Nanobody variants against Drosophila SGF29

The target was the C-terminal domain of SGF29 (SAGA-associated factor 29 kDa) from Drosophila melanogaster. The site spanned strands and loops bearing aromatic, aliphatic and acidic side chains, and the binder was a 121-residue nanobody.

Target sequence: GNYVAKVGDNVAALAKGIDEEENWILAEVVQFLHRQNKYDVIDIDEEQKDRHVLSKRKVIPLPLMRANPETDGHALFPKDTVVMALYPQTTCFYKAIVHRLPQTATEDYEVLFEDSSYTNGYAEPLPVAQRYVIAYRPTKKG

Starting nanobody: EVQLVESGGGVVQPGGSLRLSCAASGFTFSDRVMYWYRQAAGIERELIASIDTGGDTKYVDSVKGRFTISRDNSENTMYLQMNSLRAEDTGLYYCAAIEAIRGRHPPAIYWGQGTLVTVSS

Structure prediction before any mutation:
């Protein structure tokens, strides 16, 4: 839409990594380049402080507030929705499905990350904070 | 090789207490978020508690106030203190840790073998 993330905001950014494949990573906005209509972002990872200049379609602003299920239920992804979620203890977003919705404003989602090593294709439930669960975006052909 | 070994399970009466331990090796324990899961017969394994590297804890509602997760980084050991045990707490209890590696595929979850807790009168 029309929203432009502000300097210092955390975003999900579709960036090329070491394997030359694009991955959705947690990043911070350094600036918005108005002439180019692009974000300049920096990887959050202290060991990989790479800068990326990315079109708006490769940058997803993260929610600033937690949704209260009782009052803001429309802002929550329903159970079984395919999403991208920040894998705990990492700075990368991966494909997952919503397993359990937060029952209060302070609860996390539980998600099942896609993992081909499991018979049904999904790993055991993991907690992910609401702001780190975003709409699914295919990363590519791969 | 990553190893997680649970112990402390057993048979206890309702209202009783047990303390579970998870001994970890093969990785830098202090750098990992640690998790407890449980699995009752015929039910999917469920996450019940977590403790991050700074010692901050989270619990599911069914155990909040009764269970306490803790860690001792000097001994590479995580604990679960279970009080006011109920029949529905019966199950196989697992500890878990995540391998924090960036890439195209999600990191691996490492599992212990499980320790059995039976709450019966």
């Amino acid at each position: 839409g029309n929203y432009v993330a502000k300097v210092g905001d955390n975003v999900a950014a579709l960036a090329k990594g070491i394997d030359e494949e694009e991955n959705w990573i947690l990043a911070e906005v350094v600036q918005f380049l108005h002439r180019q209509n692009k974000y300049d972002v920096i990887d959050i990872d202290e060991e990989q402080k790479d800068r990326h200049v990315l079109s708006k379609r490769k940058v997803i602003p993260l929610p600033l507030m937690r949704a209260n299920p009782e009052t803001d239920g429309h802002a929550l992804f329903p159970k079984d929705t395919v999403v991208m979620a920040l894998y705990p203890q990492t700075t990368c977003f991966y494909k997952a499905i919503v397993h359990r919705l937060p029952q209060t404003a302070t609860e996390d989602y539980e998600v099942l990350f896609e993992d081909s090593s499991y018979t049904n294709g999904y790993a055991e439930p993991l907690p992910v904070a609401q702001r780190y669960v975003i709409a699914y975006r295919p990363t590519k052909k791969g | 090789e990553v190893q997680l070994v649970e112990s402390g399970g057993g048979v206890v009466q309702p209202g009783g207490s047990l303390r579970l331990s998870c001994a970890a090796s093969g990785f830098t324990f202090s750098d990992r978020v640690m998790y407890w899961y449980r699995q009752a017969a015929g039910i999917e394994r469920e996450l019940i508690a977590s403790i991050d590297t700074g010692g901050d804890t989270k619990y599911v509602d069914s155990v909040k106030g009764r269970f306490t997760i803790s860690r001792d980084n000097s001994e590479n050991t995580m604990y679960l203190q279970m009080n006011s045990l109920r029949a529905e707490d019966t199950g196989l209890y697992y500890c878990a840790a995540i391998e924090a590696i960036r890439g195209r595929h999600p990191p691996a979850i490492y599992w212990g073998q499980g320790t059995l807790v039976t709450v019966s009168s």

All structures and outcomes were predicted by computer, and none was measured. Residues were numbered sequentially along each chain, not by an antibody scheme. Each design was made from, and compared with, the best nanobody so far, called the incumbent.

Design 1. The changes were p.Arg32Ala in CDR1 and p.Ala100Lys in CDR3. Arg32 had only grazed target Gln89, while Ala100 had rested against it. The pair was computed to be favorable and gave the new incumbent. Lys100 formed a salt bridge with target Glu46, and binder Arg102 exchanged a bridge with target Asp43 for one with Glu47. A positive charge plausibly suited this acidic stretch, although neither change was tested alone.

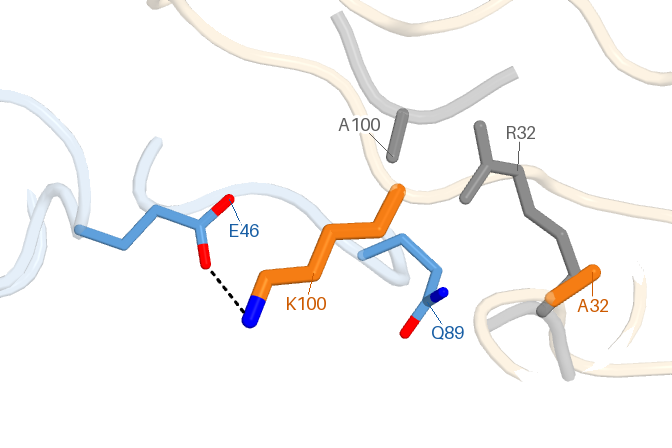
Changes p.Arg32Ala and p.Ala100Lys by target Glu46 and Gln89, with the old binder overlaid on the new pose (old side chains gray, new ones orange, target residues blue). Dashes in these pictures mark polar contacts in a single prediction; the text follows the consensus of the predictions, so the two can differ.

Design 2. In CDR3, p.Ile109Phe replaced a residue in faint contact with target Tyr118 and Leu126. The design was predicted to bind more weakly and was set aside. Phe109 merely brushed those residues and target Tyr87, while binder Arg45 lost its packing against target Glu124. The ring apparently added bulk without finding a snug fit.

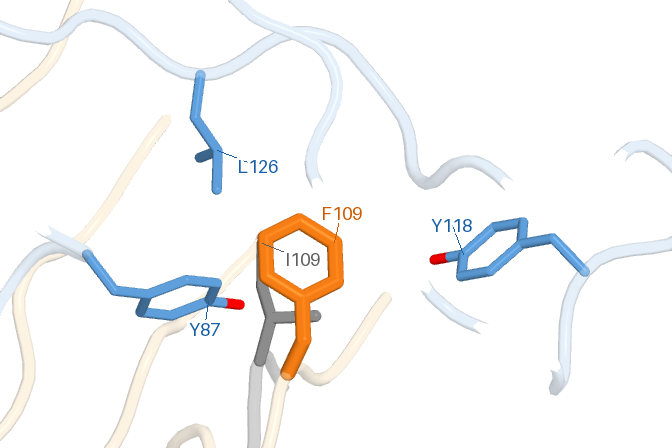
Change p.Ile109Phe with target Tyr87, Tyr118 and Leu126.

Design 3. This design combined p.Lys58Tyr in CDR2 with p.His105Thr and p.Pro106Met in CDR3. Lys58 had formed a salt bridge with target Asp108, His105 had skimmed target Tyr94, and Pro106 had lain against target Tyr87 and Tyr94. The set was computed to be strongly unfavorable, and the incumbent stayed. No reliable pose emerged, so the contacts could not show which change was responsible.

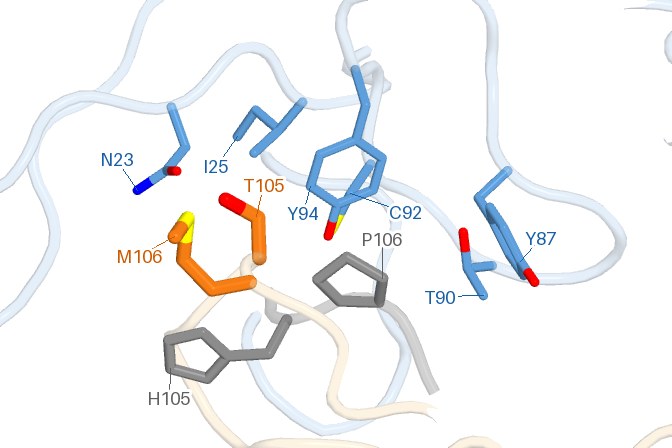
Changes p.His105Thr and p.Pro106Met with target Asn23, Ile25, Tyr87, Thr90, Cys92 and Tyr94.

Design 4. The change p.Lys100Arg exchanged the CDR3 partner of target Glu46 for another basic residue. Predicted binding was essentially unchanged, and lysine was retained. Arg100 leaned on target Gln89 instead of bridging to Glu46, while binder Arg104 traded target Asp43 for Asp19 as its charge partner. Gains and losses may have cancelled, and the Glu46 bridge itself seemed dispensable.

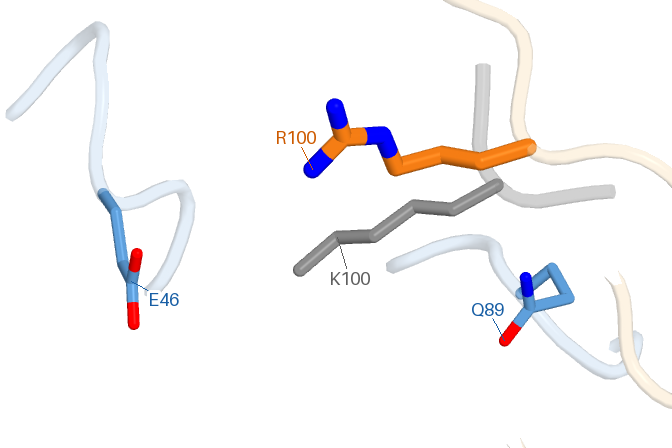
Change p.Lys100Arg with target Glu46 and Gln89.

Design 5. Here p.Thr53Leu in CDR2 accompanied p.Ile98Trp in CDR3. Thr53 had scarcely reached target Gln89, whereas Ile98 had nestled among target Tyr87, Pro88, Gln89 and Leu126. The pair was predicted to diminish binding sharply and was dropped. The nanobody could not be placed with confidence. Tryptophan may have been too large for the space isoleucine filled, though an effect of Leu53 could not be excluded.

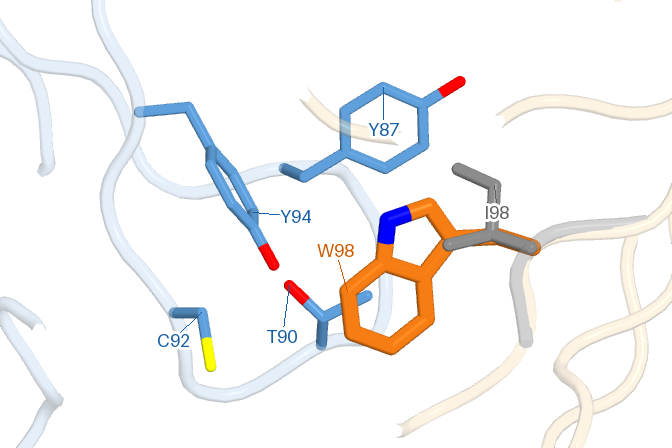
Change p.Ile98Trp with target Tyr87, Thr90, Cys92 and Tyr94, the old binder overlaid on the new pose.

Design 6. On its own, p.Pro106Met replaced the CDR3 proline lying against target Tyr87 and Tyr94. The design was predicted to bind more tightly and became the incumbent. Met106 kept both tyrosine contacts, reached target Phe113 and made a backbone hydrogen bond to Tyr94. The backbone of binder Pro107 also bonded to target Tyr87. A flexible, nonpolar side chain probably fitted this aromatic patch well, and replacing proline also supplied a backbone NH.

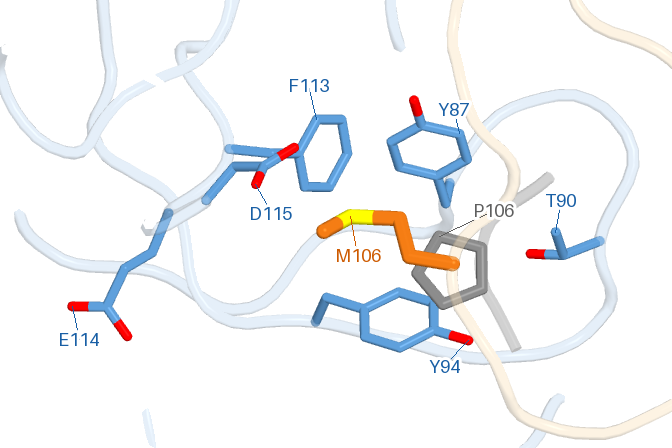
Change p.Pro106Met with target Tyr87, Tyr94, Phe113 and Asp115.

Design 7. The single change p.Lys58Tyr replaced the CDR2 lysine that had packed against target Asp108 and paired with its charge. It was computed to be highly unfavorable and was not kept. There was no dependable pose to inspect. Loss of the salt bridge may have mattered in this sequence background.

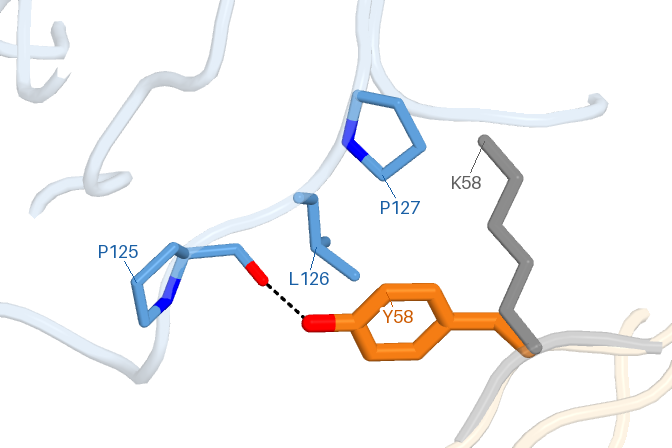
Change p.Lys58Tyr with target Pro125, Leu126 and Pro127, the old binder overlaid on the new pose.

Design 8. Two CDR3 changes came together, p.Lys100His and p.His105Tyr. Lys100 had engaged target Glu46 and Gln89, and the His105 backbone had hydrogen-bonded to target Tyr94. The design was predicted to bind far more weakly, leaving the incumbent in place. Its position on the target was uncertain. Histidine, mostly neutral, may have been a poor substitute for lysine near acidic residues, but the bulkier Tyr105 could also have contributed.

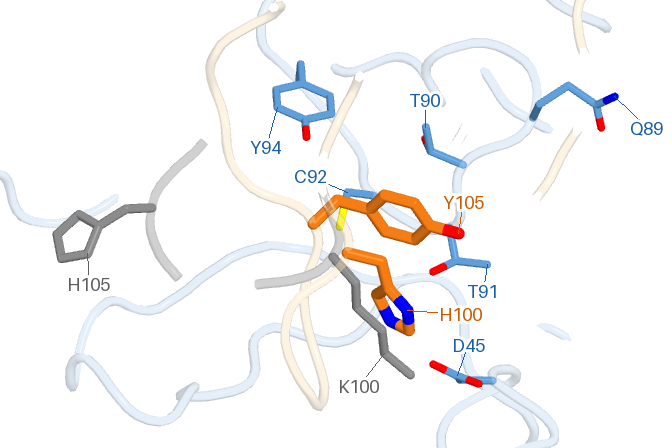
Changes p.Lys100His and p.His105Tyr with target Asp45, Gln89, Thr90, Cys92 and Tyr94, the old binder overlaid on the new pose.

Design 9. The changes were p.Asp31His in CDR1 and p.Met106Phe in CDR3. The Asp31 backbone had bonded to target Gln89, and Met106 had covered target Tyr87, Tyr94 and Phe113. Together they were predicted to diminish binding greatly, and both were discarded. The nanobody took a different pose, with His31 bonded to target Glu47 and Phe106 against target Asp115. A rigid ring perhaps could not fit where methionine had, although the two effects were not separated.

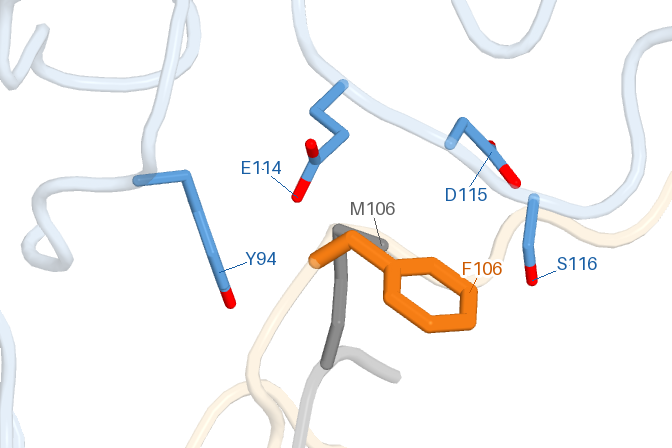
Change p.Met106Phe with target Tyr94, Glu114, Asp115 and Ser116, the old binder overlaid on the new pose.

Design 10. This design joined p.Lys58Tyr in CDR2 to p.Ile101Ala and p.Ala108Pro in CDR3. Lys58 had bridged to target Asp108, Ile101 had just reached target Gln89, and Ala108 had made no lasting contact. The trio was predicted to boost binding slightly and was carried forward. Tyr58 lay against target Asp108 and Pro127, and Pro108 grazed target Tyr87. Ala101 met target Thr90 and formed a backbone-to-backbone hydrogen bond with target Gln89. Since Tyr58 alone had fared so poorly, one or both CDR3 changes apparently compensated, perhaps by seating or stiffening the loop.

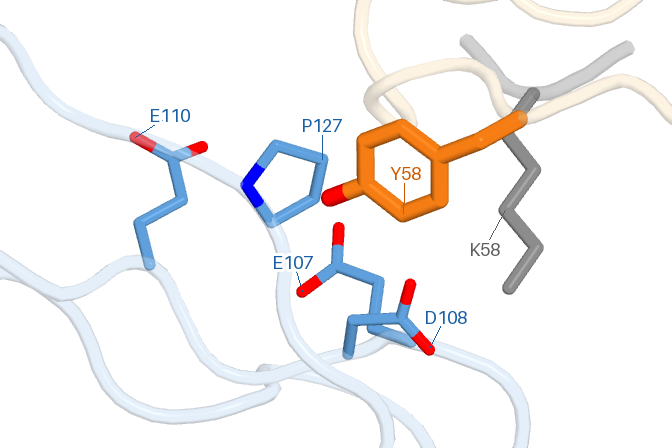
Change p.Lys58Tyr with target Glu107, Asp108, Glu110 and Pro127.

Design 11. In CDR1, p.Val33Ala shortened a side chain resting on target Gln89. It was computed to be slightly favorable and entered the incumbent. Ala33 still touched Gln89, and binder Leu47, Tyr58 and Asp61 gained packing against target Leu126, Glu110 and Gln103, respectively. The smaller residue may have let the nanobody settle closer elsewhere.

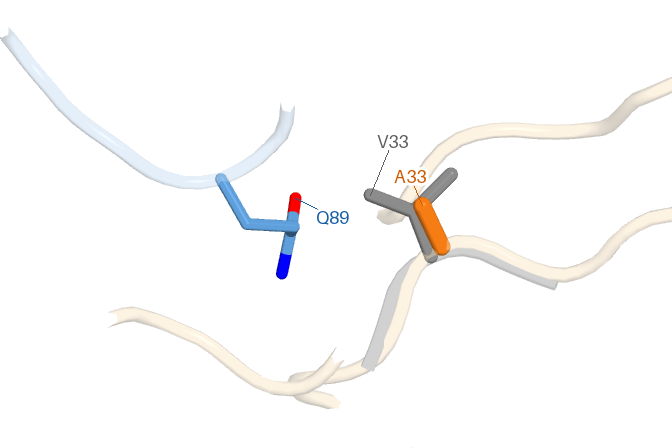
Change p.Val33Ala with target Gln89.

Design 12. The change p.Met106Pro restored the starting CDR3 residue where methionine had been touching target Tyr87, Tyr94 and Asp115. The design was predicted to bind more weakly, so methionine stayed. Proline held both tyrosines but not Asp115, and binder Arg104 lost its hydrogen bond to the backbone of target Ala15. This agreed with design 6 and suggested that methionine's reach or backbone freedom still mattered.

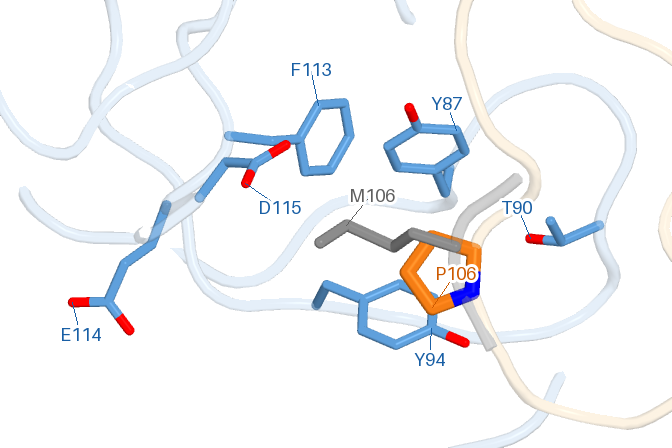
Change p.Met106Pro with target Tyr87, Tyr94, Phe113 and Asp115.

Design 13. In CDR3, p.Ala101Trp was paired with p.Met106His. Ala101 had contacted target Gln89 and Thr90, and Met106 had lain across target Tyr87, Tyr94 and Asp115. The combination was computed to be unfavorable and was not adopted. Trp101 preserved alanine's contacts, whereas His106 hydrogen-bonded to Tyr87 and Asp115 but no longer packed against Tyr94. Polar bonds may have been a poor trade for nonpolar packing, though the bulk of Trp101 could also have carried a cost.

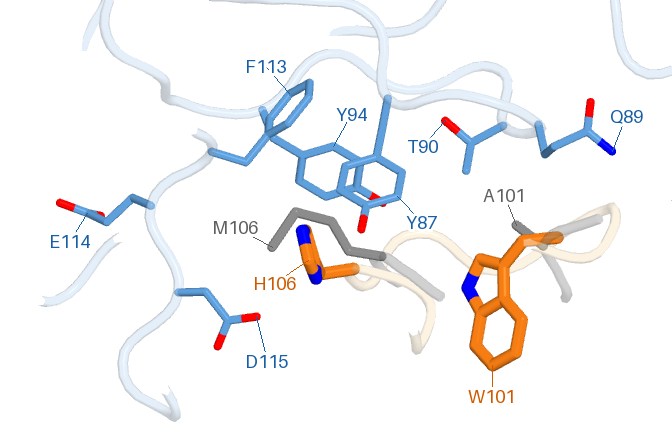
Changes p.Ala101Trp and p.Met106His with target Tyr87, Gln89, Thr90, Tyr94 and Asp115.

Design 14. The change p.Ala33Thr put a branched, polar residue where the CDR1 alanine had met target Gln89. It was predicted to diminish binding, and alanine was kept. Thr33 gained a hydrogen bond to Gln89, but binder Tyr58 lost one to target Glu110. Binder Tyr37 and Leu47 also lost packing against target Glu124 and Leu126, respectively, and new contacts from binder Tyr58 and Asp61 evidently did not compensate. With valine and threonine both trailing alanine, small size seemed to matter more than an extra bond.

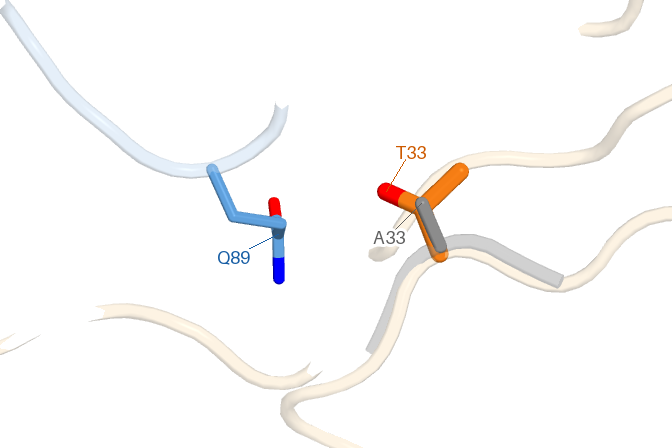
Change p.Ala33Thr with target Gln89.

Design 15. In CDR3, p.Lys100Leu replaced a lysine that by then only brushed target Glu46 and Gln89. The design was predicted to bind far more weakly and was rejected. It gave no trustworthy pose, and such light contacts did not explain so large an effect. Longer-range attraction to the acidic surface was one possibility, consistent with the tolerance of arginine.

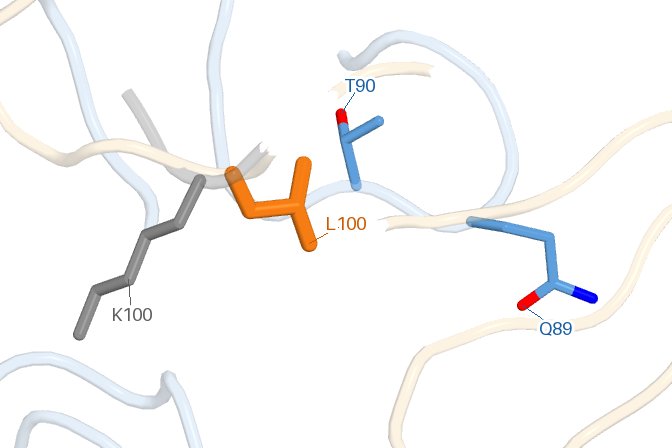
Change p.Lys100Leu with target Gln89 and Thr90.

Design 11 was the best overall, carrying p.Arg32Ala, p.Val33Ala, p.Lys58Tyr, p.Ala100Lys, p.Ile101Ala, p.Pro106Met and p.Ala108Pro. It had a confidently modelled interface and was predicted to bind far more tightly than the start.

Final nanobody: EVQLVESGGGVVQPGGSLRLSCAASGFTFSDAAMYWYRQAAGIERELIASIDTGGDTYYVDSVKGRFTISRDNSENTMYLQMNSLRAEDTGLYYCAAIEKARGRHMPPIYWGQGTLVTVSS

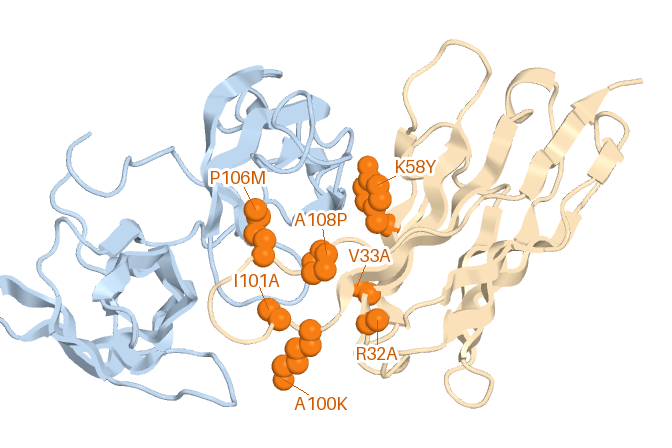
The final complex, with the target pale blue, the binder pale orange and side chains differing from the start as orange spheres.

The predictions favored a binder whose CDR3 covered the target surface from Tyr87 to Tyr94. That meant an aliphatic Ile98, a flexible, nonpolar Met106, lysine or arginine at position 100, and backbone hydrogen bonds from Ala101 and Pro107. Binder Arg104 added a salt bridge to target Asp43, and in CDR1 a small residue was preferred at 33. Binder Tyr35, Tyr37, Arg45, Leu47 and Trp111, which were never varied, held the target segment from Glu124 to Pro127. At binder position 58, tyrosine was favored only in the company of Ala101 and Pro108.

Among single changes, the predictions argued against leucine at 100, proline at 106, phenylalanine at 109 and branched residues at 33. Tryptophan at 98, histidine at 100 and aromatic rings at 106 also looked risky, but each was seen only alongside another change.